A protein surface that mixes exposed nonpolar side chains with charged ones poses a double problem: a binder has to cover the greasy parts closely while offering partners to the charges it shields from water. The site considered here, on a beta-barrel assembly-enhancing protease from Actinomycetes, was of this kind.

Target sequence: MSDSTFEAFRRAEALVSNGRPLDALRELRPVLDAEPDLPSVVQLAGRAYLNSAQFRRAEEAFSRLIEMDPSDHYSLFALGKTLQRQGRFSEAITKLRLAVAMSPLPEYQEALGEVSARLALGRGDAQAGN

Starting design, a minibinder of 66 residues: SEREAFRKAVLRFLRDAHERGYITDEEYERMRDAVESLFASPISPEDLVALYEMLAGFVAKEIAKQ

Computed backbone of the complex, before any changes:
């Protein structure tokens, strides 16, 4: 990674952290062109997409990260949240369960609880509607 | 039990891939630890199959790079 590419990556990291995901994606354009398969770059892009509600692009980014490393519990968690934001609770719960089982971080457990509750309400509504 | 038999099969799959050089020492250790963590938790058979499919897909990609 060149020095200028690395500096753009660091600026994008700060922008995502400060709630400016669209500005981060602008900084990331040349970084993604130079390092399209570098895991740290793909992850930051995924976070920026998720935080700007570009859920299909976030899903693609985090799915690629999991294909590169199936033990990447953060990307499993982030994919789960991305699926949840799309209303795909059955798919989300599987990813979140895997993330929690690999590393029971409080943030992962909270997300799993939220999706579990939404999925249970949907099942209850279906049974009650008979 | 079927759960324990499946655990042994998944770990053997990873060990065989490692011994044949398809995955690195670091990749093997991370994936073995992930398998052990999942089997130590109350996780469903569906989730266990999902993990195996992810691991098998990863190893298949590493073999294709040979």
């Amino acid at each position: 990674m060149s020095d200028s590419t690395f500096e753009a990556f660091r600026r994008a990291e700060a922008l995502v952290s400060n709630g400016r995901p669209l500005d981060a994606l602008r900084e990331l354009r040349p970084v993604l062109d130079a390092e399209p398969d570098l895991p740290s770059v793909v992850q930051l892009a995924g976070r920026a997409y998720l935080n700007s509600a570009q859920f299909r692009r976030a899903e693609e980014a985090f799915s690629r990260l999991i294909e590169m490393d199936p033990s990447d519990h953060y990307s499993l968690f982030a994919l789960g949240k991305t699926l949840q934001r799309q209303g795909r609770f059955s798919e989300a719960i599987t990813k979140l369960r895997l993330a929690v089982a690999m590393s029971p971080l409080p943030e992962y457990q909270e997300a799993l609880g939220e999706v579990s509750a939404r999925l249970a309400l949907g099942r209850g509504d279906a049974q009650a509607g008979n | 039990s079927e759960r324990e038999a499946f655990r042994k099969a998944v770990l053997r799959f990873l060990r065989d891939a490692h011994e044949r050089g398809y995955i690195t020492d670091e990749e093997y250790e991370r994936m073995r630890d992930a398998v052990e963590s999942l089997f130590a938790s109350p996780i469903s058979p569906e989730d266990l199959v999902a993990l195996y499919e992810m691991l098998a897909g990863f190893v298949a990609k590493e073999i294709a790079k040979q």

All structures and outcomes were computed rather than measured, each effect reflecting how a structure prediction model rated the interface.

In the starting complex, the binder's second helix placed Ala34 and Leu38 against a nonpolar patch formed by the target's Leu98, Ala101 and Met102. Met31 from that helix joined Met54, Leu55 and Phe58 from the third helix around Pro70, in a target loop. The binder's Arg30, Asp47 and Lys61 formed salt bridges with the target's Asp69, Arg97 and Glu67, respectively. Each mutant was made from the best design so far and compared with it, and a substitution was carried forward only if it improved the prediction.

Ala34Ser, in the second helix, made the design less likely to bind, by the model. The alanine methyl group had rested against the target's Met102, and with serine the model could not place the binder confidently. A hydroxyl group may have been costly to strip of water beside a nonpolar partner.

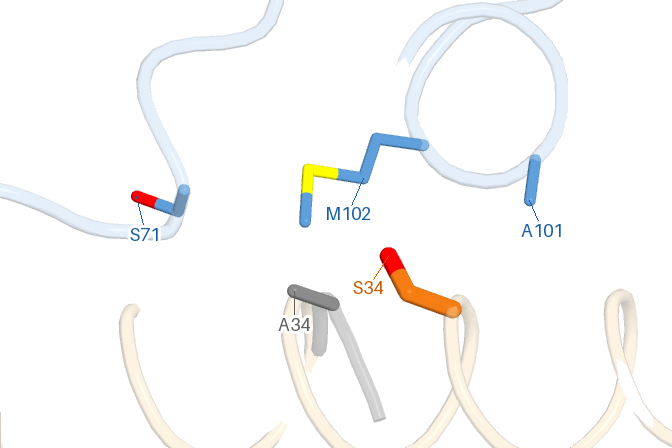
Ala34Ser is shown with the old side chain in gray, the new one in orange, and target residues Ser71, Ala101 and Met102 in blue. In every panel, a dashed line is a polar contact in that particular model; some don't hold up in repeat predictions, and the text doesn't count them.

Leu55Val, in the third helix, lowered the predicted likelihood of binding. Leucine had touched the ring of the target's Pro70, whereas the mutant had no reliable binding geometry. Valine is shorter and less comfortable in a helix, so lost reach or a less stable helix could have been responsible.

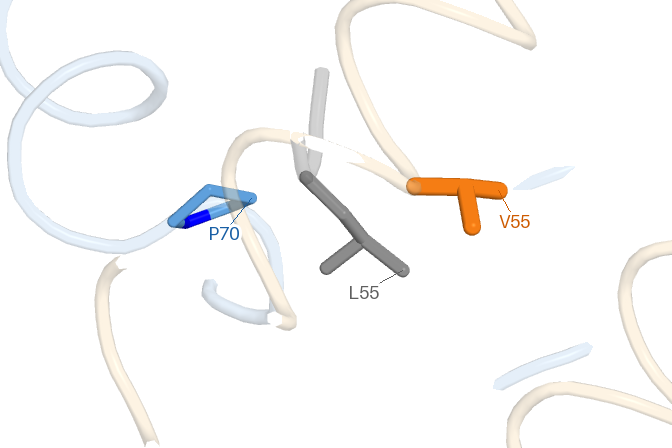
Leu55Val is shown beside the target's Pro70.

With Ser44Pro, in the loop between the second and third helices, the model judged binding more likely. Serine had made no consistent contact, but proline lay against the target's Arg97. Elsewhere, the binder's Asp47 gained a hydrogen bond and close contact with target Thr94, and its Met54 reached target Leu98. Proline restricts backbone motion, so it may have steadied the loop and positioned the following helix. The substitution was kept.

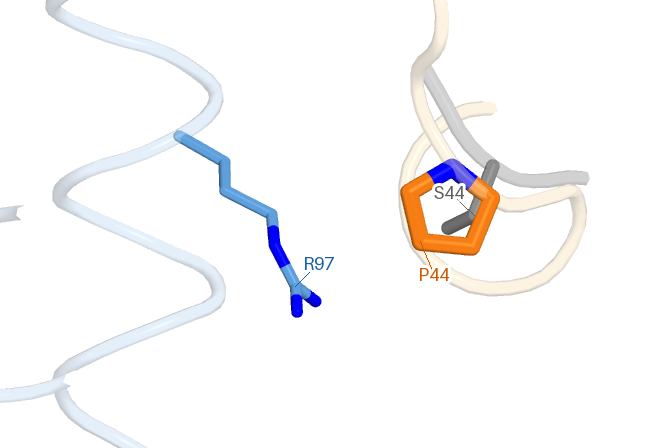
Ser44Pro is shown next to the target's Arg97.

The Ile43Phe mutant, changed in the same loop, was far less likely to bind according to the model. Isoleucine had leaned on the target's Arg97, whose side chain offers a hydrocarbon stretch below its charged tip. No dependable complex emerged with phenylalanine, perhaps because a broad, rigid ring did not fit where the compact branched side chain had.

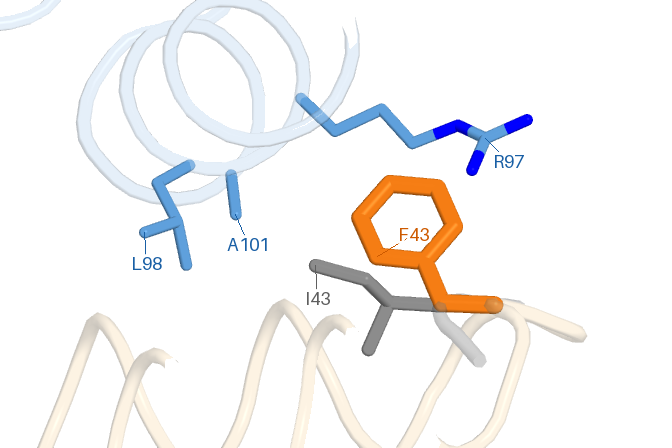
Ile43Phe appears with target residues Arg97, Leu98 and Ala101.

Ile43Tyr made predicted binding much less likely. The isoleucine contact with target Arg97 gave way to an uncertain placement of the binder. Tyrosine can form a hydrogen bond that phenylalanine cannot, yet both fared badly, which suggested that the ring they share was the difficulty.

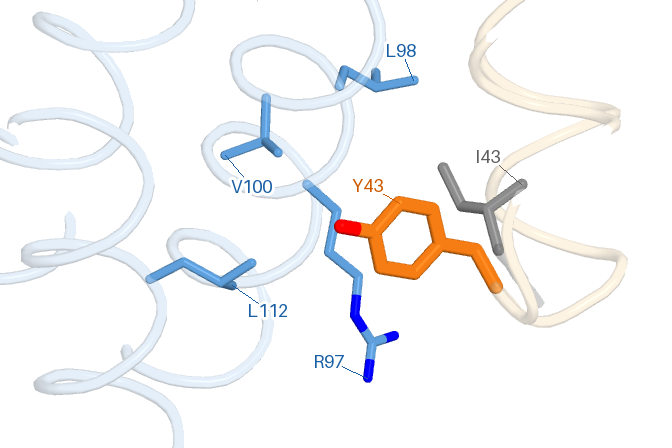
Ile43Tyr is drawn among the target's Arg97, Leu98, Val100 and Leu112.

In the second helix, Leu38Tyr left the design less likely to bind in the model. Leucine had covered the target's Leu98, Ala101 and Met102, and the tyrosine mutant could not be positioned with confidence. There may have been too little room against this target helix for a larger side chain with a polar tip.

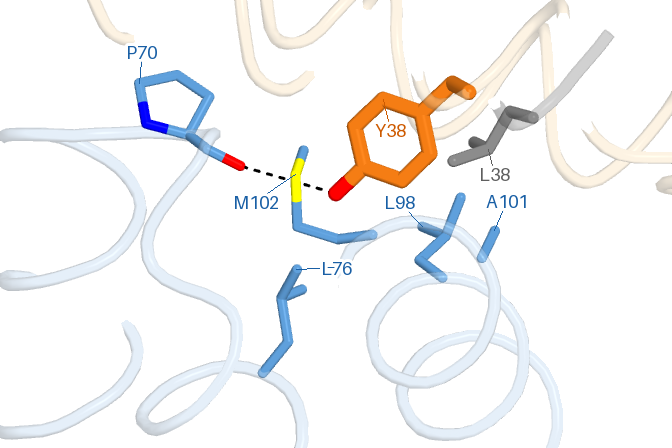
Leu38Tyr is shown with target residues Pro70, Leu76, Leu98, Ala101 and Met102.

Met54Gln, in the third helix, sharply reduced the modelled chance of binding. Methionine had nestled among the target's Ile66, Pro70, Leu76 and Leu98, while glutamine yielded no trustworthy arrangement. The two side chains are similar in length, so polarity was the probable cause: an amide buried among hydrocarbons gives up its hydrogen bonds to water and receives none in return.

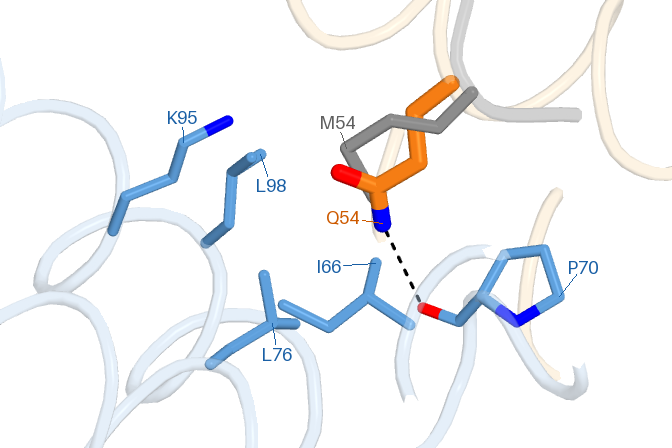
Met54Gln appears among the target's Ile66, Pro70, Leu76, Lys95 and Leu98.

After Leu55Ala, the model rated the design far less likely to bind. Leucine had met the target's Pro70, and with only a methyl group in its place the binder's position became uncertain. Alanine suits helices well, so this result and the valine result together pointed to a need for nonpolar reach at position 55.

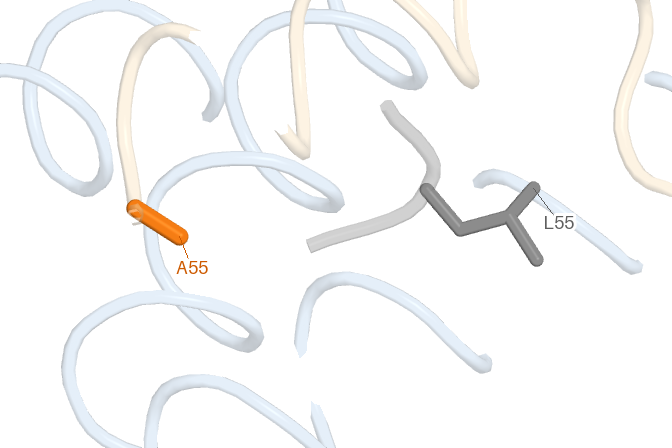
Leu55Ala is shown with the old binder laid onto the new pose, with no target residue close enough to be drawn.

Ser37Lys, in the second helix, raised the predicted likelihood of binding. Serine had only grazed the target's Ala101, whereas lysine lay along target Met102 and formed a hydrogen bond to its backbone. Lysine's long hydrocarbon stem and terminal amine probably suited a spot offering both nonpolar surface and a backbone acceptor. Although the binder's Met54 lost contact with target Leu98, this mutant, carrying Pro44 and Lys37, became the best design so far.

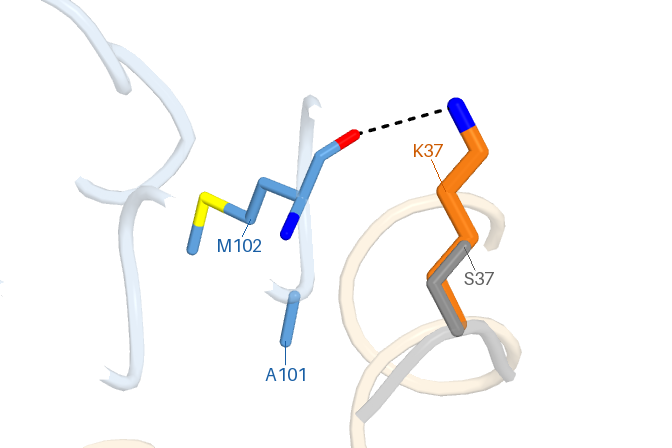
Ser37Lys is drawn beside the target's Ala101 and Met102.

Asp47Glu, near the start of the third helix, gave a mutant much less likely to bind, by the model. Aspartate had sat against the target's Thr94, formed a hydrogen bond to it and paired with target Arg97. Glutamate kept the negative charge but produced no convincing complex. Its extra methylene group may have moved the carboxylate away from the spot where it could serve both partners, a reminder that a conservative substitution can still upset geometry.

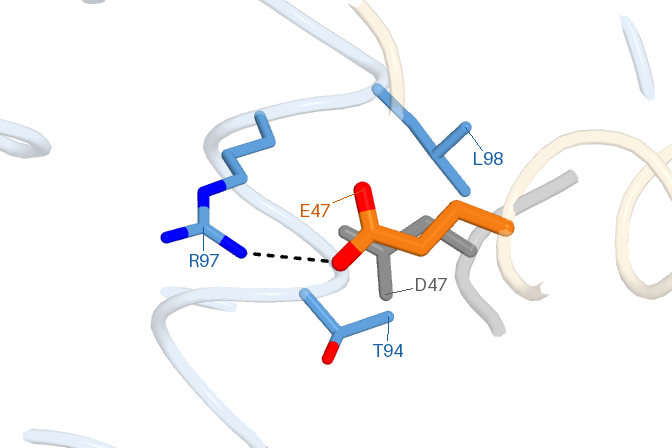
Asp47Glu is shown with target residues Thr94, Arg97 and Leu98.

For Phe58Tyr, farther along the third helix, the computed likelihood of binding fell steeply. The phenylalanine ring had lain against the target's Met68 and Pro70, and with tyrosine the model found no secure placement. Since the only addition was a hydroxyl group, the tip of the ring presumably lacked either space or a hydrogen-bonding partner.

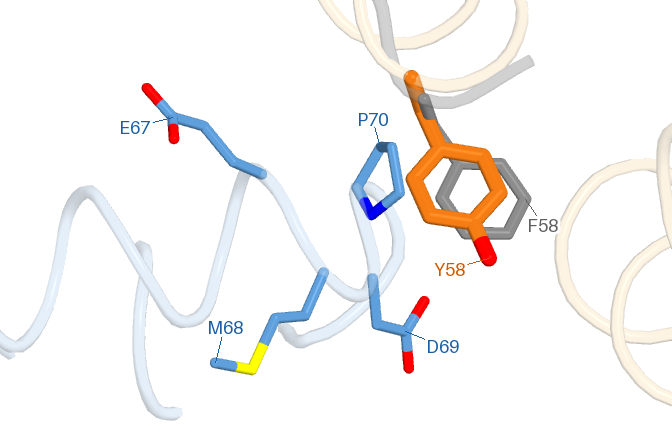
Phe58Tyr appears alongside the target's Glu67, Met68, Asp69 and Pro70.

Asp47Tyr was predicted to make binding far less likely. Tyrosine still touched the target's Thr94 and Arg97, but the hydrogen bond and salt bridge made by aspartate were gone. The binder's Ile43 also lost contact with target Ala101, as did its Met54 with target Ile66. Covering the same residues apparently could not replace the polar interactions, and the ring may have shifted the binder.

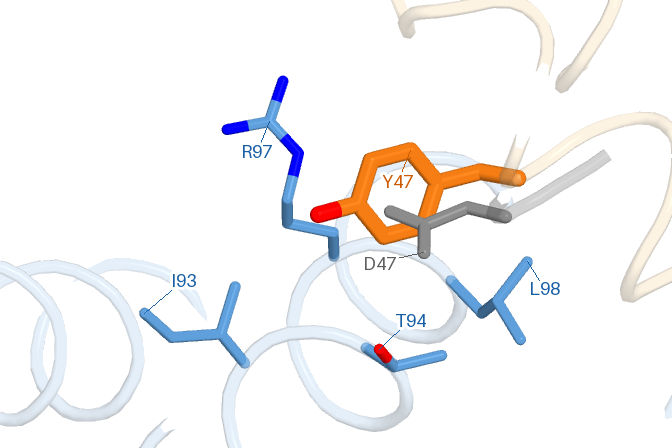
Asp47Tyr is drawn with the target's Ile93, Thr94, Arg97 and Leu98.

The Asp47Trp mutant came out much less likely to bind in the model. Where aspartate had engaged target Thr94 and Arg97, tryptophan left no interface that could be read with confidence. It removed the charge and added considerable bulk, and either could have contributed.

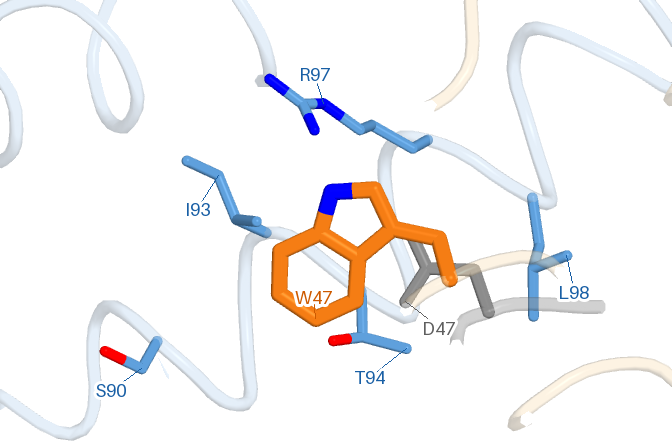
Asp47Trp is shown near target residues Ser90, Ile93, Thr94, Arg97 and Leu98.

Met31Phe, in the second helix, made the design more likely to bind, by the model. Methionine had contacted the target's Pro70, and phenylalanine kept that contact while extending to target Ser71. Aromatic rings often sit favorably against proline, and a flat, less flexible side chain may have covered this loop better. Phe31 was carried forward with Lys37 and Pro44.

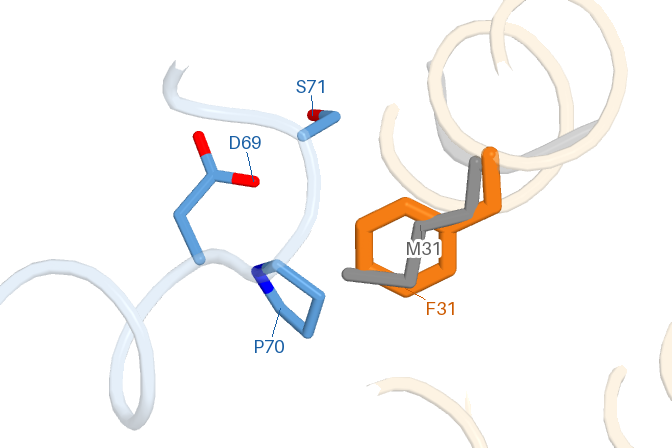
Met31Phe appears beside the target's Asp69, Pro70 and Ser71.

With Asp47Ser, the modelled chance of binding dropped greatly. Serine only brushed the target's Thr94, Arg97 and Leu98, making neither the hydrogen bond nor the salt bridge of aspartate. Crowding alone therefore could not explain the results at this position. Taken together, the variants implied a need for a negative charge held at aspartate's particular distance from the backbone.

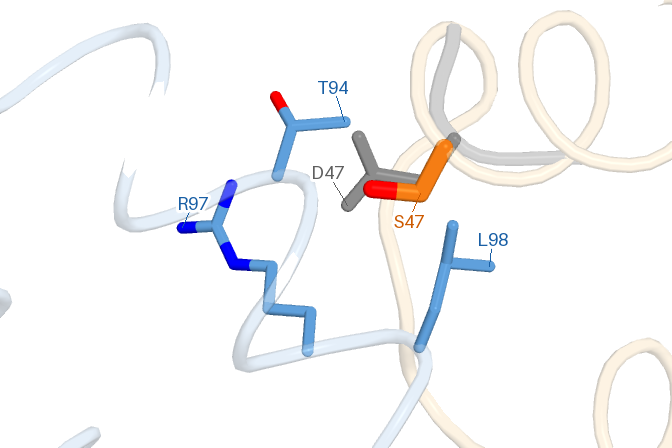
Asp47Ser is drawn with target residues Thr94, Arg97 and Leu98.

Met54Tyr produced a mutant that the model considered far less likely to bind. In the best design so far, methionine had rested on the target's Leu76, and with tyrosine the complex was poorly defined. Like glutamine, tyrosine brought a polar group toward nonpolar surroundings, and its stiff ring was probably less able to adapt to them than methionine's flexible chain.

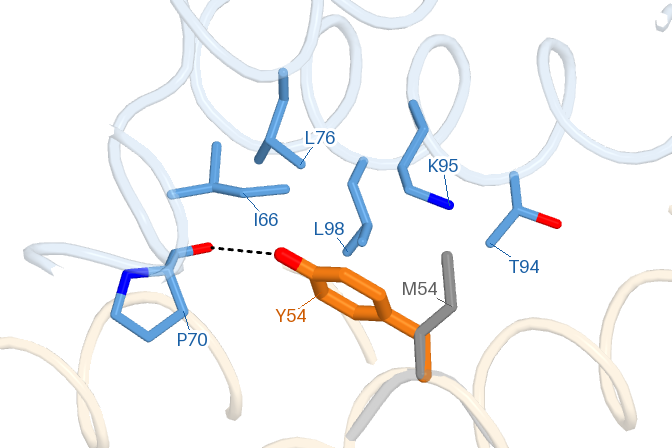
Met54Tyr is shown with the old binder laid onto the new pose, among the target's Ile66, Pro70, Leu76, Thr94, Lys95 and Leu98.

Leu38Ala made the design far more likely to bind, according to the model. Leucine had pressed against the target's Leu98, Ala101 and Met102, whereas alanine only skimmed the first two. Meanwhile, the binder's Leu51, in the third helix, gained a contact with target Leu98. The contacts alone did not explain so large a gain. One interpretation, consistent with the poorer result for tyrosine, was that less bulk at position 38 let the surrounding residues settle better against the target. The substitution was retained.

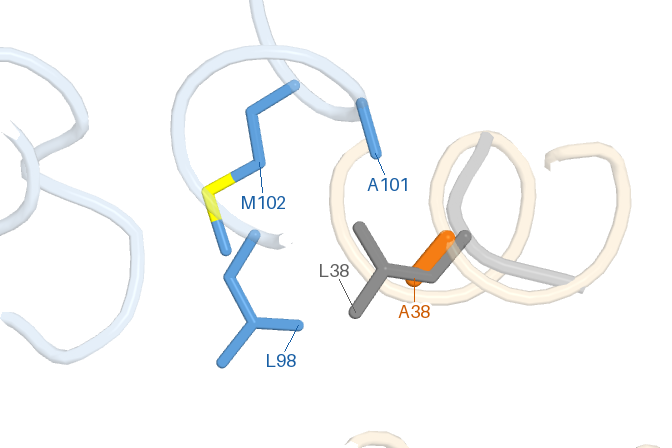
Leu38Ala appears with the target's Leu98, Ala101 and Met102.

The best design overall was Met31Phe/Ser37Lys/Leu38Ala/Ser44Pro, which the model rated far more likely to bind than the starting design and whose interface it predicted with confidence.

Final sequence: SEREAFRKAVLRFLRDAHERGYITDEEYERFRDAVEKAFASPIPPEDLVALYEMLAGFVAKEIAKQ

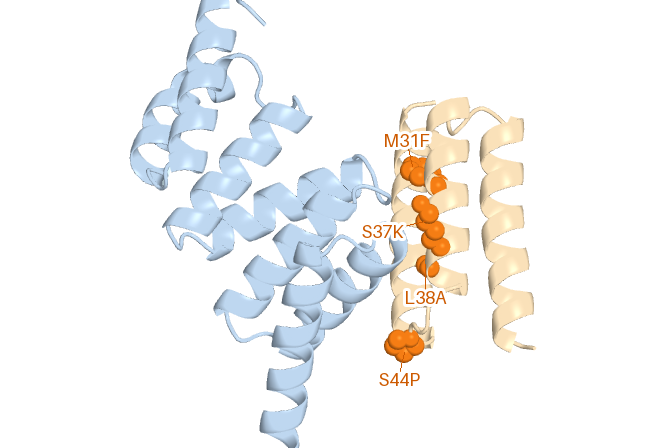
The whole final complex is shown with the target in pale blue, the binder in pale orange, and the side chains that differ from the start as orange spheres.

Around the target's Pro70, the predictions favored a close nonpolar cover. On the binder, this meant an aromatic ring at position 31, the full reach of leucine at 55, a ring without a hydroxyl at 58, and a flexible methionine at 54 that also met target Ile66 and Leu76. Beside this cluster, the binder's Arg30 paired with target Asp69 and formed a hydrogen bond to Ser71, while its Lys61 paired with target Glu67, although no mutant tested either position.

Along the target helix running from Thr94 to Met102, the predictions favored aspartate at binder position 47 to engage both Thr94 and Arg97, supported by isoleucine at 43 and proline at 44 in the loop. They preferred small alanines at 34 and 38, with the binder's Leu51 meeting target Leu98 and a long lysine at 37 reaching target Met102.

The changes to avoid, by the model, were polar groups at binder positions 34, 54 and 58, aromatic bulk at 38 and 43, shorter side chains at 55, and every tested replacement of Asp47, even glutamate. Overall, the predictions rewarded side chains matched to their surroundings in length, shape and polarity, even where the better match touched less of the target.